The target is a PsbP C-terminal domain-containing protein from Gammaproteobacteria: MKKLKALILGLVGASSVASAEVEMKYYPSAGDVFEVQAPADWQQNANSDYLSISSPDGRVSITASAYSKEGGSLQEFAEYRFSSVQDFYTPQTEVRSIESGVLREYEGVWPGESVPTYYAVAAVEVGKAFVSVTVVTDRKDYDENKPMYIKIFETIKLNS

The starting design is a 64-residue minibinder: PFRKRGRRLSAAAIKAFLEFLARKSREDDGELAIKEFFEPLSDFIDPDLLTILYYFYNRDRRRR

Structure prediction before any mutation:
């Protein structure tokens, strides 16, 4: 029976495949209207009108707010949100489609600061609501973690 | 159909906000003071601006 110990597999040498997996959980908005996924060890800030979550090291901030549709389209909602971005932010992308929404990314230097911040704005349709989600971080973090942020934008759920 | 929430800030106002946040990040009760400062503003502060304010506050805390 010893012949199977030796070997088999196979899977040698090519074990350099890295798999990064961050445990995620849902964070509820005030009043339990909607929930946003984010890493399980992040910190939710108290607020009465919107959801706000920060990474433990303060490197990343995420905020989300739900809006009634008011007879408007997702395109109209997105234009409203993108037009609100501060003047010192410069678009880094065109408006891009994501599942159930659109995304635009910006970078800028705040007055009195010397290091740019990276700023992603998503506008998504979730059931009967529109939700605006923003991520503020640095370029390096965003480039390294963009798939996670896209997943966050695409997994917002409305509580019944 | 969507009404404007929040307002653009002048460069001087932004700088003053950032200096205020930096000072509060160094105080033992800074988190409470920040909550008390922002709570009255929640009716008209755009979530976009709030995200950025929390980013700077938390960044400044980690620089201590």
């Amino acid at each position: 029976m010893k012949k199977l110990k030796a070997l088999i597999l196979g899977l040698v040498g090519a074990s350099s495949v890295a798999s990064a997996e961050v445990e995620m959980k849902y964070y509820p908005s005030a009043g339990d209207v909607f929930e946003v996924q984010a890493p399980a060890d992040w910190q939710q800030n108290a607020n009465s009108d919107y959801l706000s979550i920060s990474s433990p090291d303060g490197r990343v901030s995420i905020t989300a707010s739900a809006y009634s549709k008011e007879g408007g389209s997702l395109q109209e909602f997105a234009e409203y949100r993108f037009s609100s971005v501060q003047d010192f932010y410069t678009p880094q992308t065109e408006v891009r489609s994501i599942e159930s929404g659109v995304l635009r990314e910006y970078e800028g230097v705040w007055p009195g600061e010397s290091v740019p911040t990276y700023y992603a704005v998503a506008a998504v349709e979730v059931g009967k609501a529109f939700v605006s989600v923003t991520v503020v971080t640095d370029r390096k973090d965003y480039d390294e973690n963009k798939p996670m942020y896209i997943k966050i934008f695409e997994t917002i759920k409305l509580n019944s | 159909p969507f009404r404007k929430r929040g307002r653009r800030l002048s460069a001087a106002a932004i700088k003053a906000f950032l200096e205020f946040l930096a000072r509060k990040s160094r105080e033992d009760d800074g988190e409470l003071a920040i909550k008390e400062f922002f709570e009255p503003l929640s009716d008209f502060i755009d979530p976009d601006l709030l995200t950025i304010l929390y980013y700077f506050y938390n960044r400044d805390r980690r620089r201590r």

The site centres on target strands bearing S61, T63, Y119 and V136, flanked by a loop with W110 and E113 and a helix with F77, Y80 and R81. The binder lays its third helix on the strands, its first helix against the loop, and its N-terminal loop along the target helix. All structures and affinity outcomes are computed, and none has experimental support. Swaps always refer to the binder, and each mutant is compared with the reference, the best design so far.

The first mutant, F2K with R3W, is expected to enhance affinity and becomes the reference. Binder F2 had lain against target F77, Y80 and F130, while R3 only grazed Y80. W3 takes over that patch, adds target Y67 and hydrogen-bonds to the S68 backbone, leaving K2 beside target E70. The larger ring probably covers this aromatic surface better.

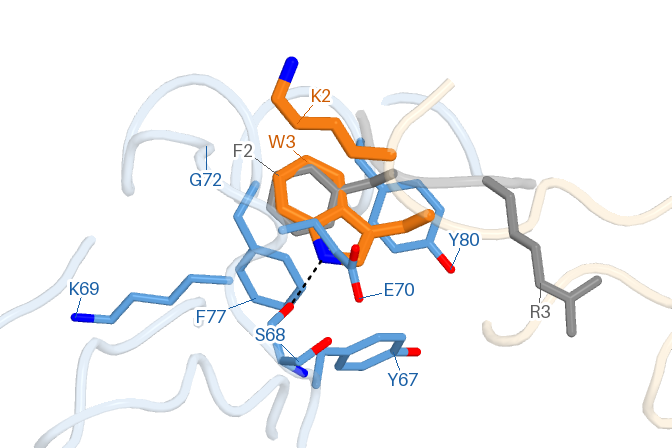
F2K and R3W near target Y67, F77 and Y80, with old side chains in gray, new ones in orange and target residues in blue. Dashes in these pictures mark polar contacts in a single prediction; the description keeps to bonds found in a majority of the models.

Combining K35M, L49I and R63H is expected to leave affinity about unchanged, so the reference stands. I49 keeps the leucine's contact with target W110 and adds Q86, as suits a similar hydrophobic side chain. M35 loses touch with target N47, and position 63 has no steady partner either way.

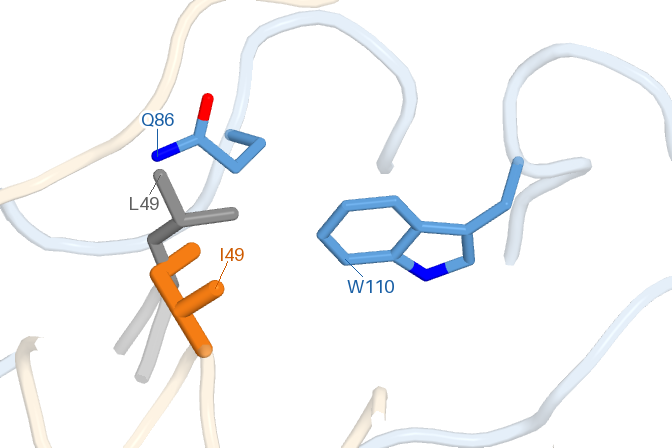
L49I beside target Q86 and W110.

K2P with R59Q is expected to reduce affinity and is dropped. P2 still touches target E70 but loses G72. Binder R59 had formed a salt bridge with target E113, whereas Q59 hydrogen-bonds to the target's G58 backbone. The lost charge pair is a plausible cause, though proline may also constrain the loop.

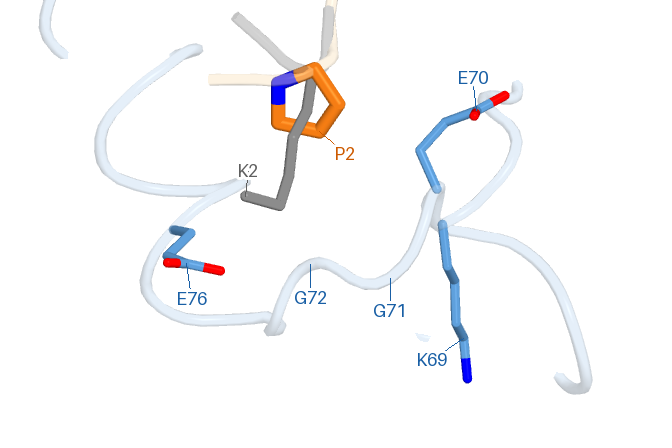
K2P near target E70 and G72.

For K2H with I52V, the expected affinity is much the same, and neither swap is kept. H2 hydrogen-bonds through its backbone to target E70. The shorter V52 loses target Y89 but retains W110, Y119 and V136, apparently enough of this hydrophobic cluster.

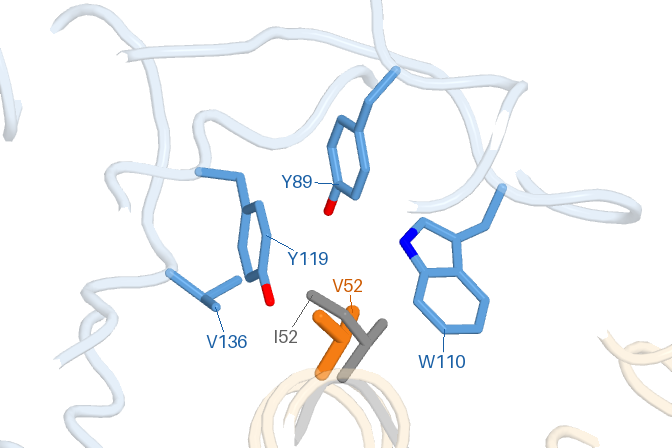
I52V among target Y89, W110, Y119 and V136.

D48G and F56M together are expected to enhance affinity, giving a new reference. Glycine gives up hydrogen bonds to target Y119 and the Q86 backbone, and M56 keeps E113 but loses the phenylalanine's contact with W110. Meanwhile, binder D46 gains a salt bridge with target R81. Removing a partly buried carboxylate may help this region settle, but the swaps are not tested separately.

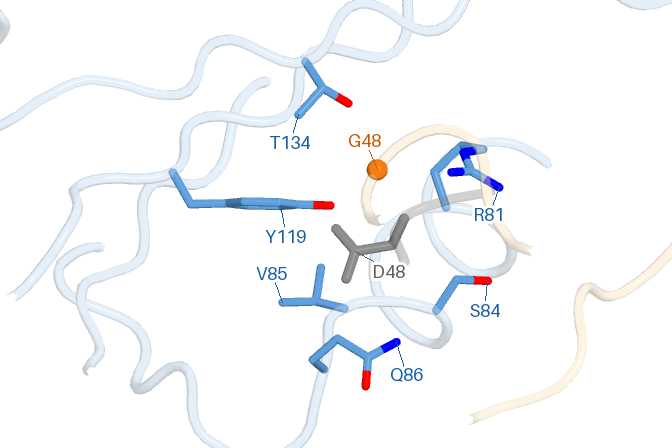
D48G near target R81, Q86 and Y119.

On its own, I14M is expected to enhance affinity, and it is carried forward. Isoleucine touched target F88, W110 and P111, while methionine here touches only W110. Binder S42 and D43 gain hydrogen bonds to target N47 and S48, but binder R8 loses its salt bridge to D87. These contacts do not readily explain the gain.

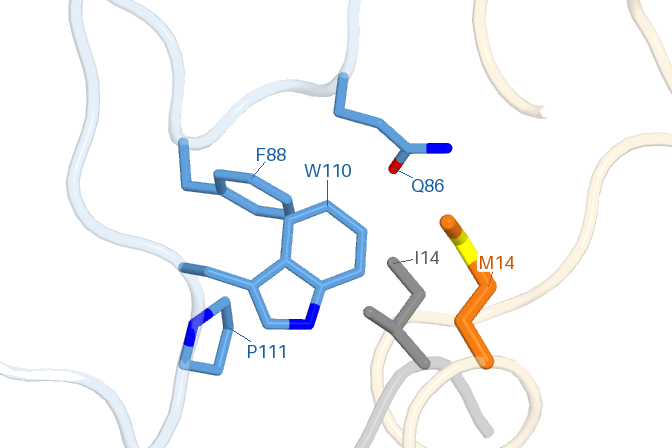
I14M near target F88, W110 and P111.

The triple mutant G6Y, L18R and M56L is expected to enhance affinity and replaces the reference. Where glycine offered almost nothing, Y6 rests on target Y67 and R81 and hydrogen-bonds to Y67. L18 had no steady partner, but R18 lies against target W110 and pairs with E113, a natural setting for a long, positive side chain. L56 touches those same two residues, as M56 did in the reference, so positions 6 and 18 seem the likelier contributors.

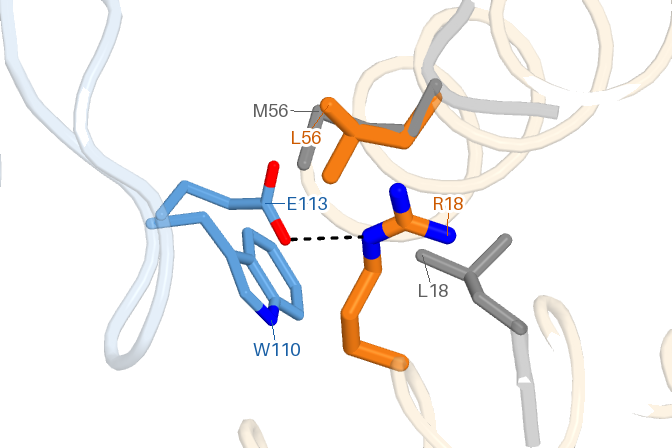
M56L and L18R beside target W110 and E113.

R5H, M14K and Y55G are expected to reduce affinity sharply and are discarded. The mutant cannot be placed on the target with confidence, so only the old contacts offer clues. Binder R5 made a backbone hydrogen bond to target Y80, M14 lay against F88, W110 and P111, and Y55 covered target R59, T117, V136 and T137. Deleting that ring and putting a charge among hydrophobic residues could each be costly.

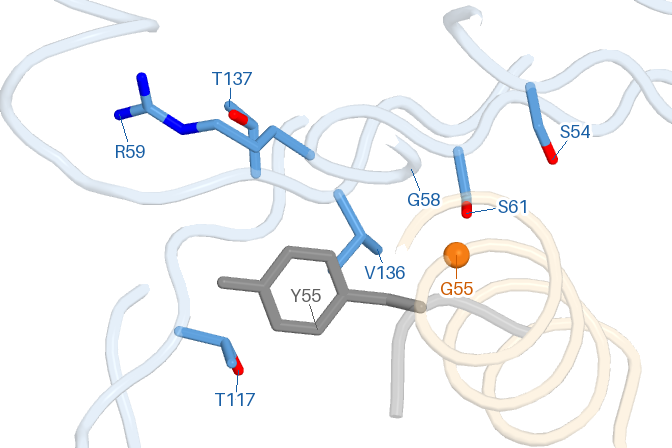
Y55G near target T117, V136 and T137, with the mutant laid onto the reference pose.

Pairing L49K with I52G is expected to reduce affinity, and the reference is retained. K49 trades packing on target V85 and W110 for contact with F88 and a hydrogen bond to the S84 backbone. G52 hardly reaches the cluster around target W110, Y119 and V136 that isoleucine filled. Both swaps plausibly weaken the hydrophobic centre of the interface.

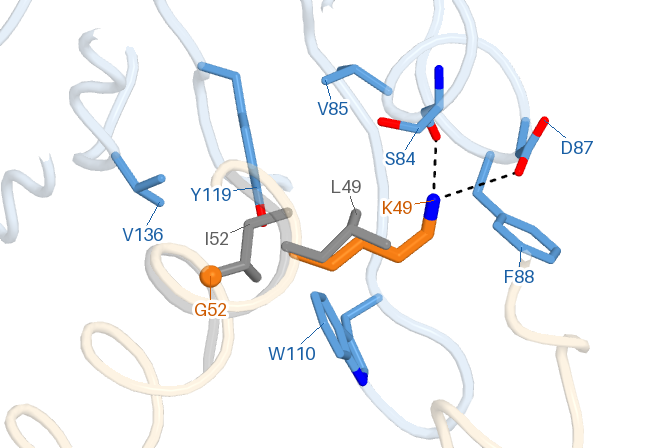
L49K and I52G near target V85, W110, Y119 and V136.

The mutant carrying T51Q and N58T is expected to reduce affinity and is set aside. Binder T51 nestled among target S61, I62, T63, T134 and V136, hydrogen-bonding to T63. Q51 bonds to T63, R81 and T134 but packs only on T63, while T58 loses the asparagine's bond to target S54. Extra hydrogen bonds at position 51 apparently cannot offset these losses.

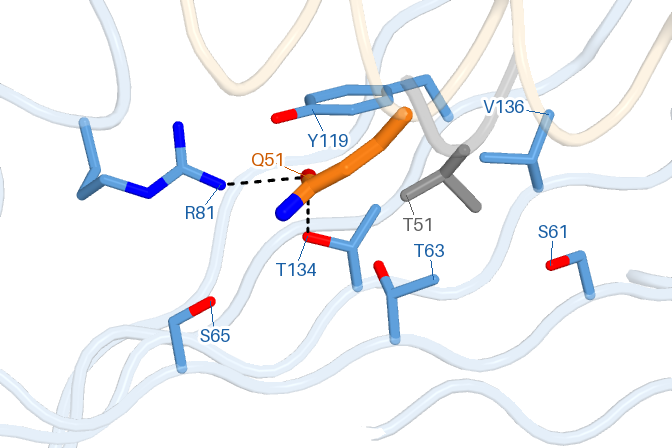
T51Q near target T63, R81, T134 and V136.

L49K alone is also expected to reduce affinity and is not adopted. The lysine keeps target W110, bonds to the S84 backbone and forms a salt bridge with D87, but loses the leucine's packing on S84 and V85. Since isoleucine was tolerated, hydrophobic fit seems to matter more here than an added charge pair.

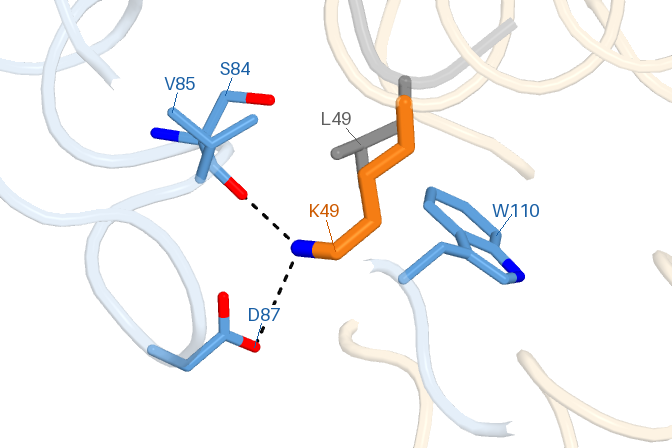
L49K among target S84, V85, D87 and W110.

F38L with Y54R is expected to enhance affinity, and both swaps enter the reference. Position 38 only brushes target Y50 before and after. R54 exchanges the tyrosine's contacts with target Y50 and S52 for one with N45. Farther away, binder W3 gains a backbone hydrogen bond to target R81 and K4 meets E76, while other bonds from that loop disappear. No clear cause emerges.

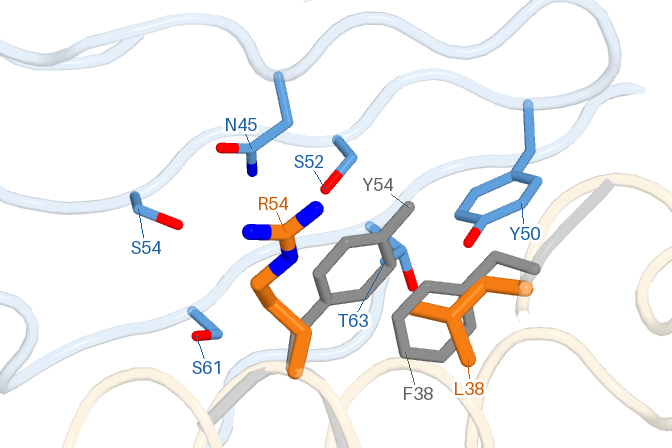
Y54R and F38L near target N45, Y50 and S52.

No real change in affinity is expected from K35M with L56I, and the reference stays. M35 touches target A46 as lysine did, and I56 keeps W110 while adding E113. Either branched hydrophobic residue seems to serve at position 56.

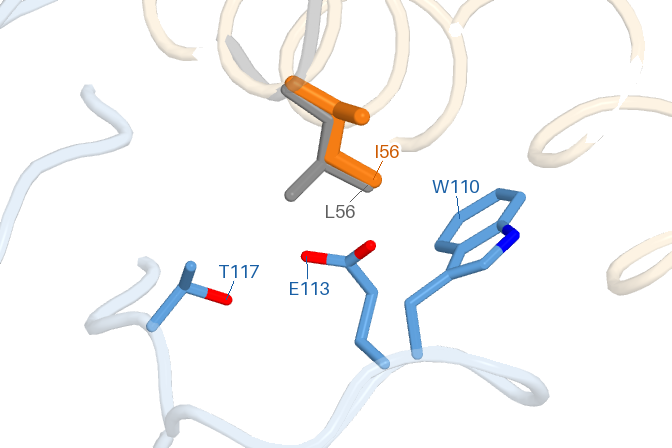
L56I beside target W110 and E113.

P1V and R18E are expected to reduce affinity, so both are left behind. V1 loses the proline's contact with target E70. E18 still lies against target W110, but the salt bridge to E113 gives way to two neighbouring negative charges. That repulsion is the likelier explanation, although it is not isolated.

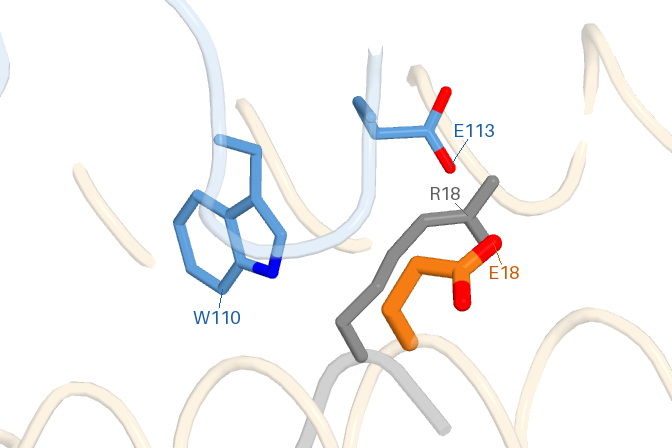
R18E beside target W110 and E113.

Together, T51Y, I52Y and Y55L are expected to reduce affinity greatly, and the mutant is dropped. No reliable binding arrangement is found. All three original residues packed around target V136, so two bulky rings may overcrowd the strand face while leucine covers less of it than Y55 did.

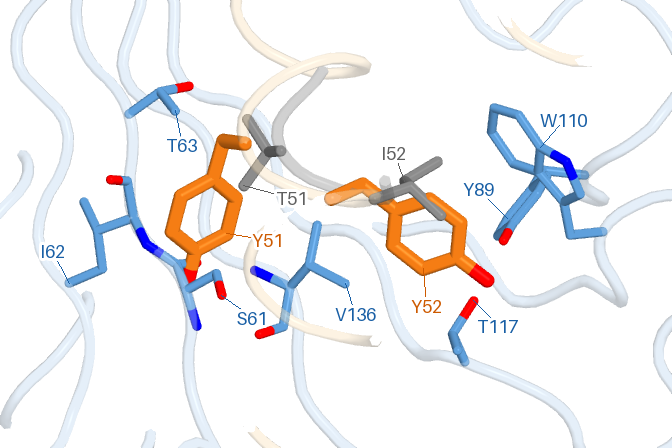
T51Y and I52Y near target T63, W110 and V136, with the mutant laid onto the reference pose.

R8K with D46Y is expected to reduce affinity and is not kept. K8 touches target Q86 just as arginine did. Y46 rests on target R81 and S84 but cannot reproduce the aspartate's salt bridge with R81, which probably accounts for the decline.

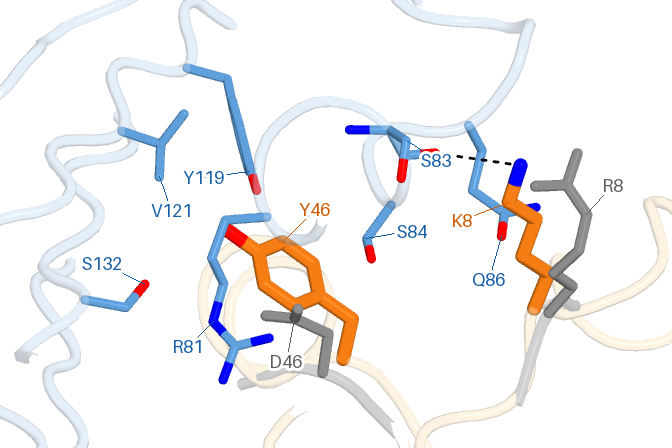
D46Y and R8K near target R81, S84 and Q86.

The combination K2H, D46R and N58A is expected to reduce affinity substantially, leaving the reference in place. The binder shifts, and its Y6 loses target Y67. R46 abandons target R81 for Y50, A58 loses hydrogen bonds to target S54 and S61, and H2 bonds to E70. K2H was tolerated earlier, which points to the charge reversal, the lost asparagine or both.

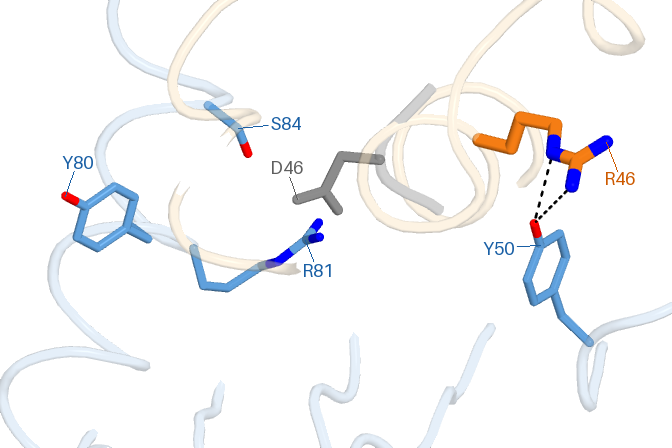
D46R near target Y50, R81 and S84.

The best design is therefore the reference established by F38L and Y54R. It also carries F2K, R3W, G6Y, I14M, L18R, D48G and F56L, and its confidently modelled interface is expected to give far higher affinity than the start. Its sequence is: PKWKRYRRLSAAAMKAFREFLARKSREDDGELAIKEFLEPLSDFIDPGLLTILRYLYNRDRRRR

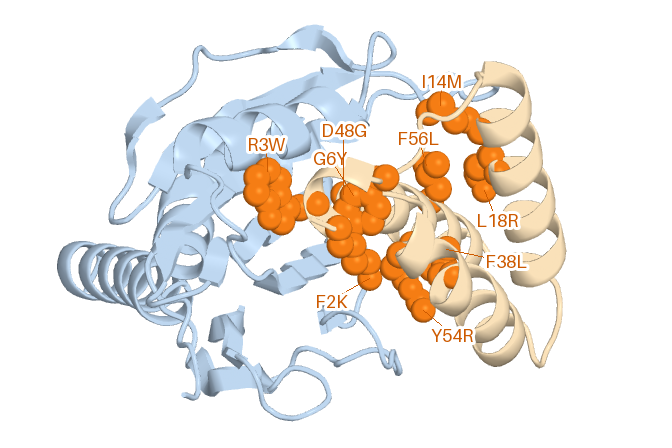
The whole final complex, with the target in pale blue, the binder in pale orange and side chains that differ from the start as orange spheres.

For this target, the predictions favor a closely fitted third helix: a small threonine at binder position 51 against target T63, aliphatic residues at 49, 52 and 56 around W110, and tyrosine at 55 over V136. They also favor aromatic residues at binder positions 3 and 6 near target Y67 and Y80, methionine at 14 beside W110, and glycine at 48. Around this centre, the preferred designs place arginines at 18 and 59 opposite target E113, aspartate at 46 opposite R81, and asparagine at 58 beside S54. Most of these preferences are inferred from combined swaps, and only those for methionine at 14 and against lysine at 49 are tested alone. The predictions argue against charge at 49, glycine at 52 or 55, bulky rings at 51 and 52, and breaking or reversing the charge pairs with target E113 and R81.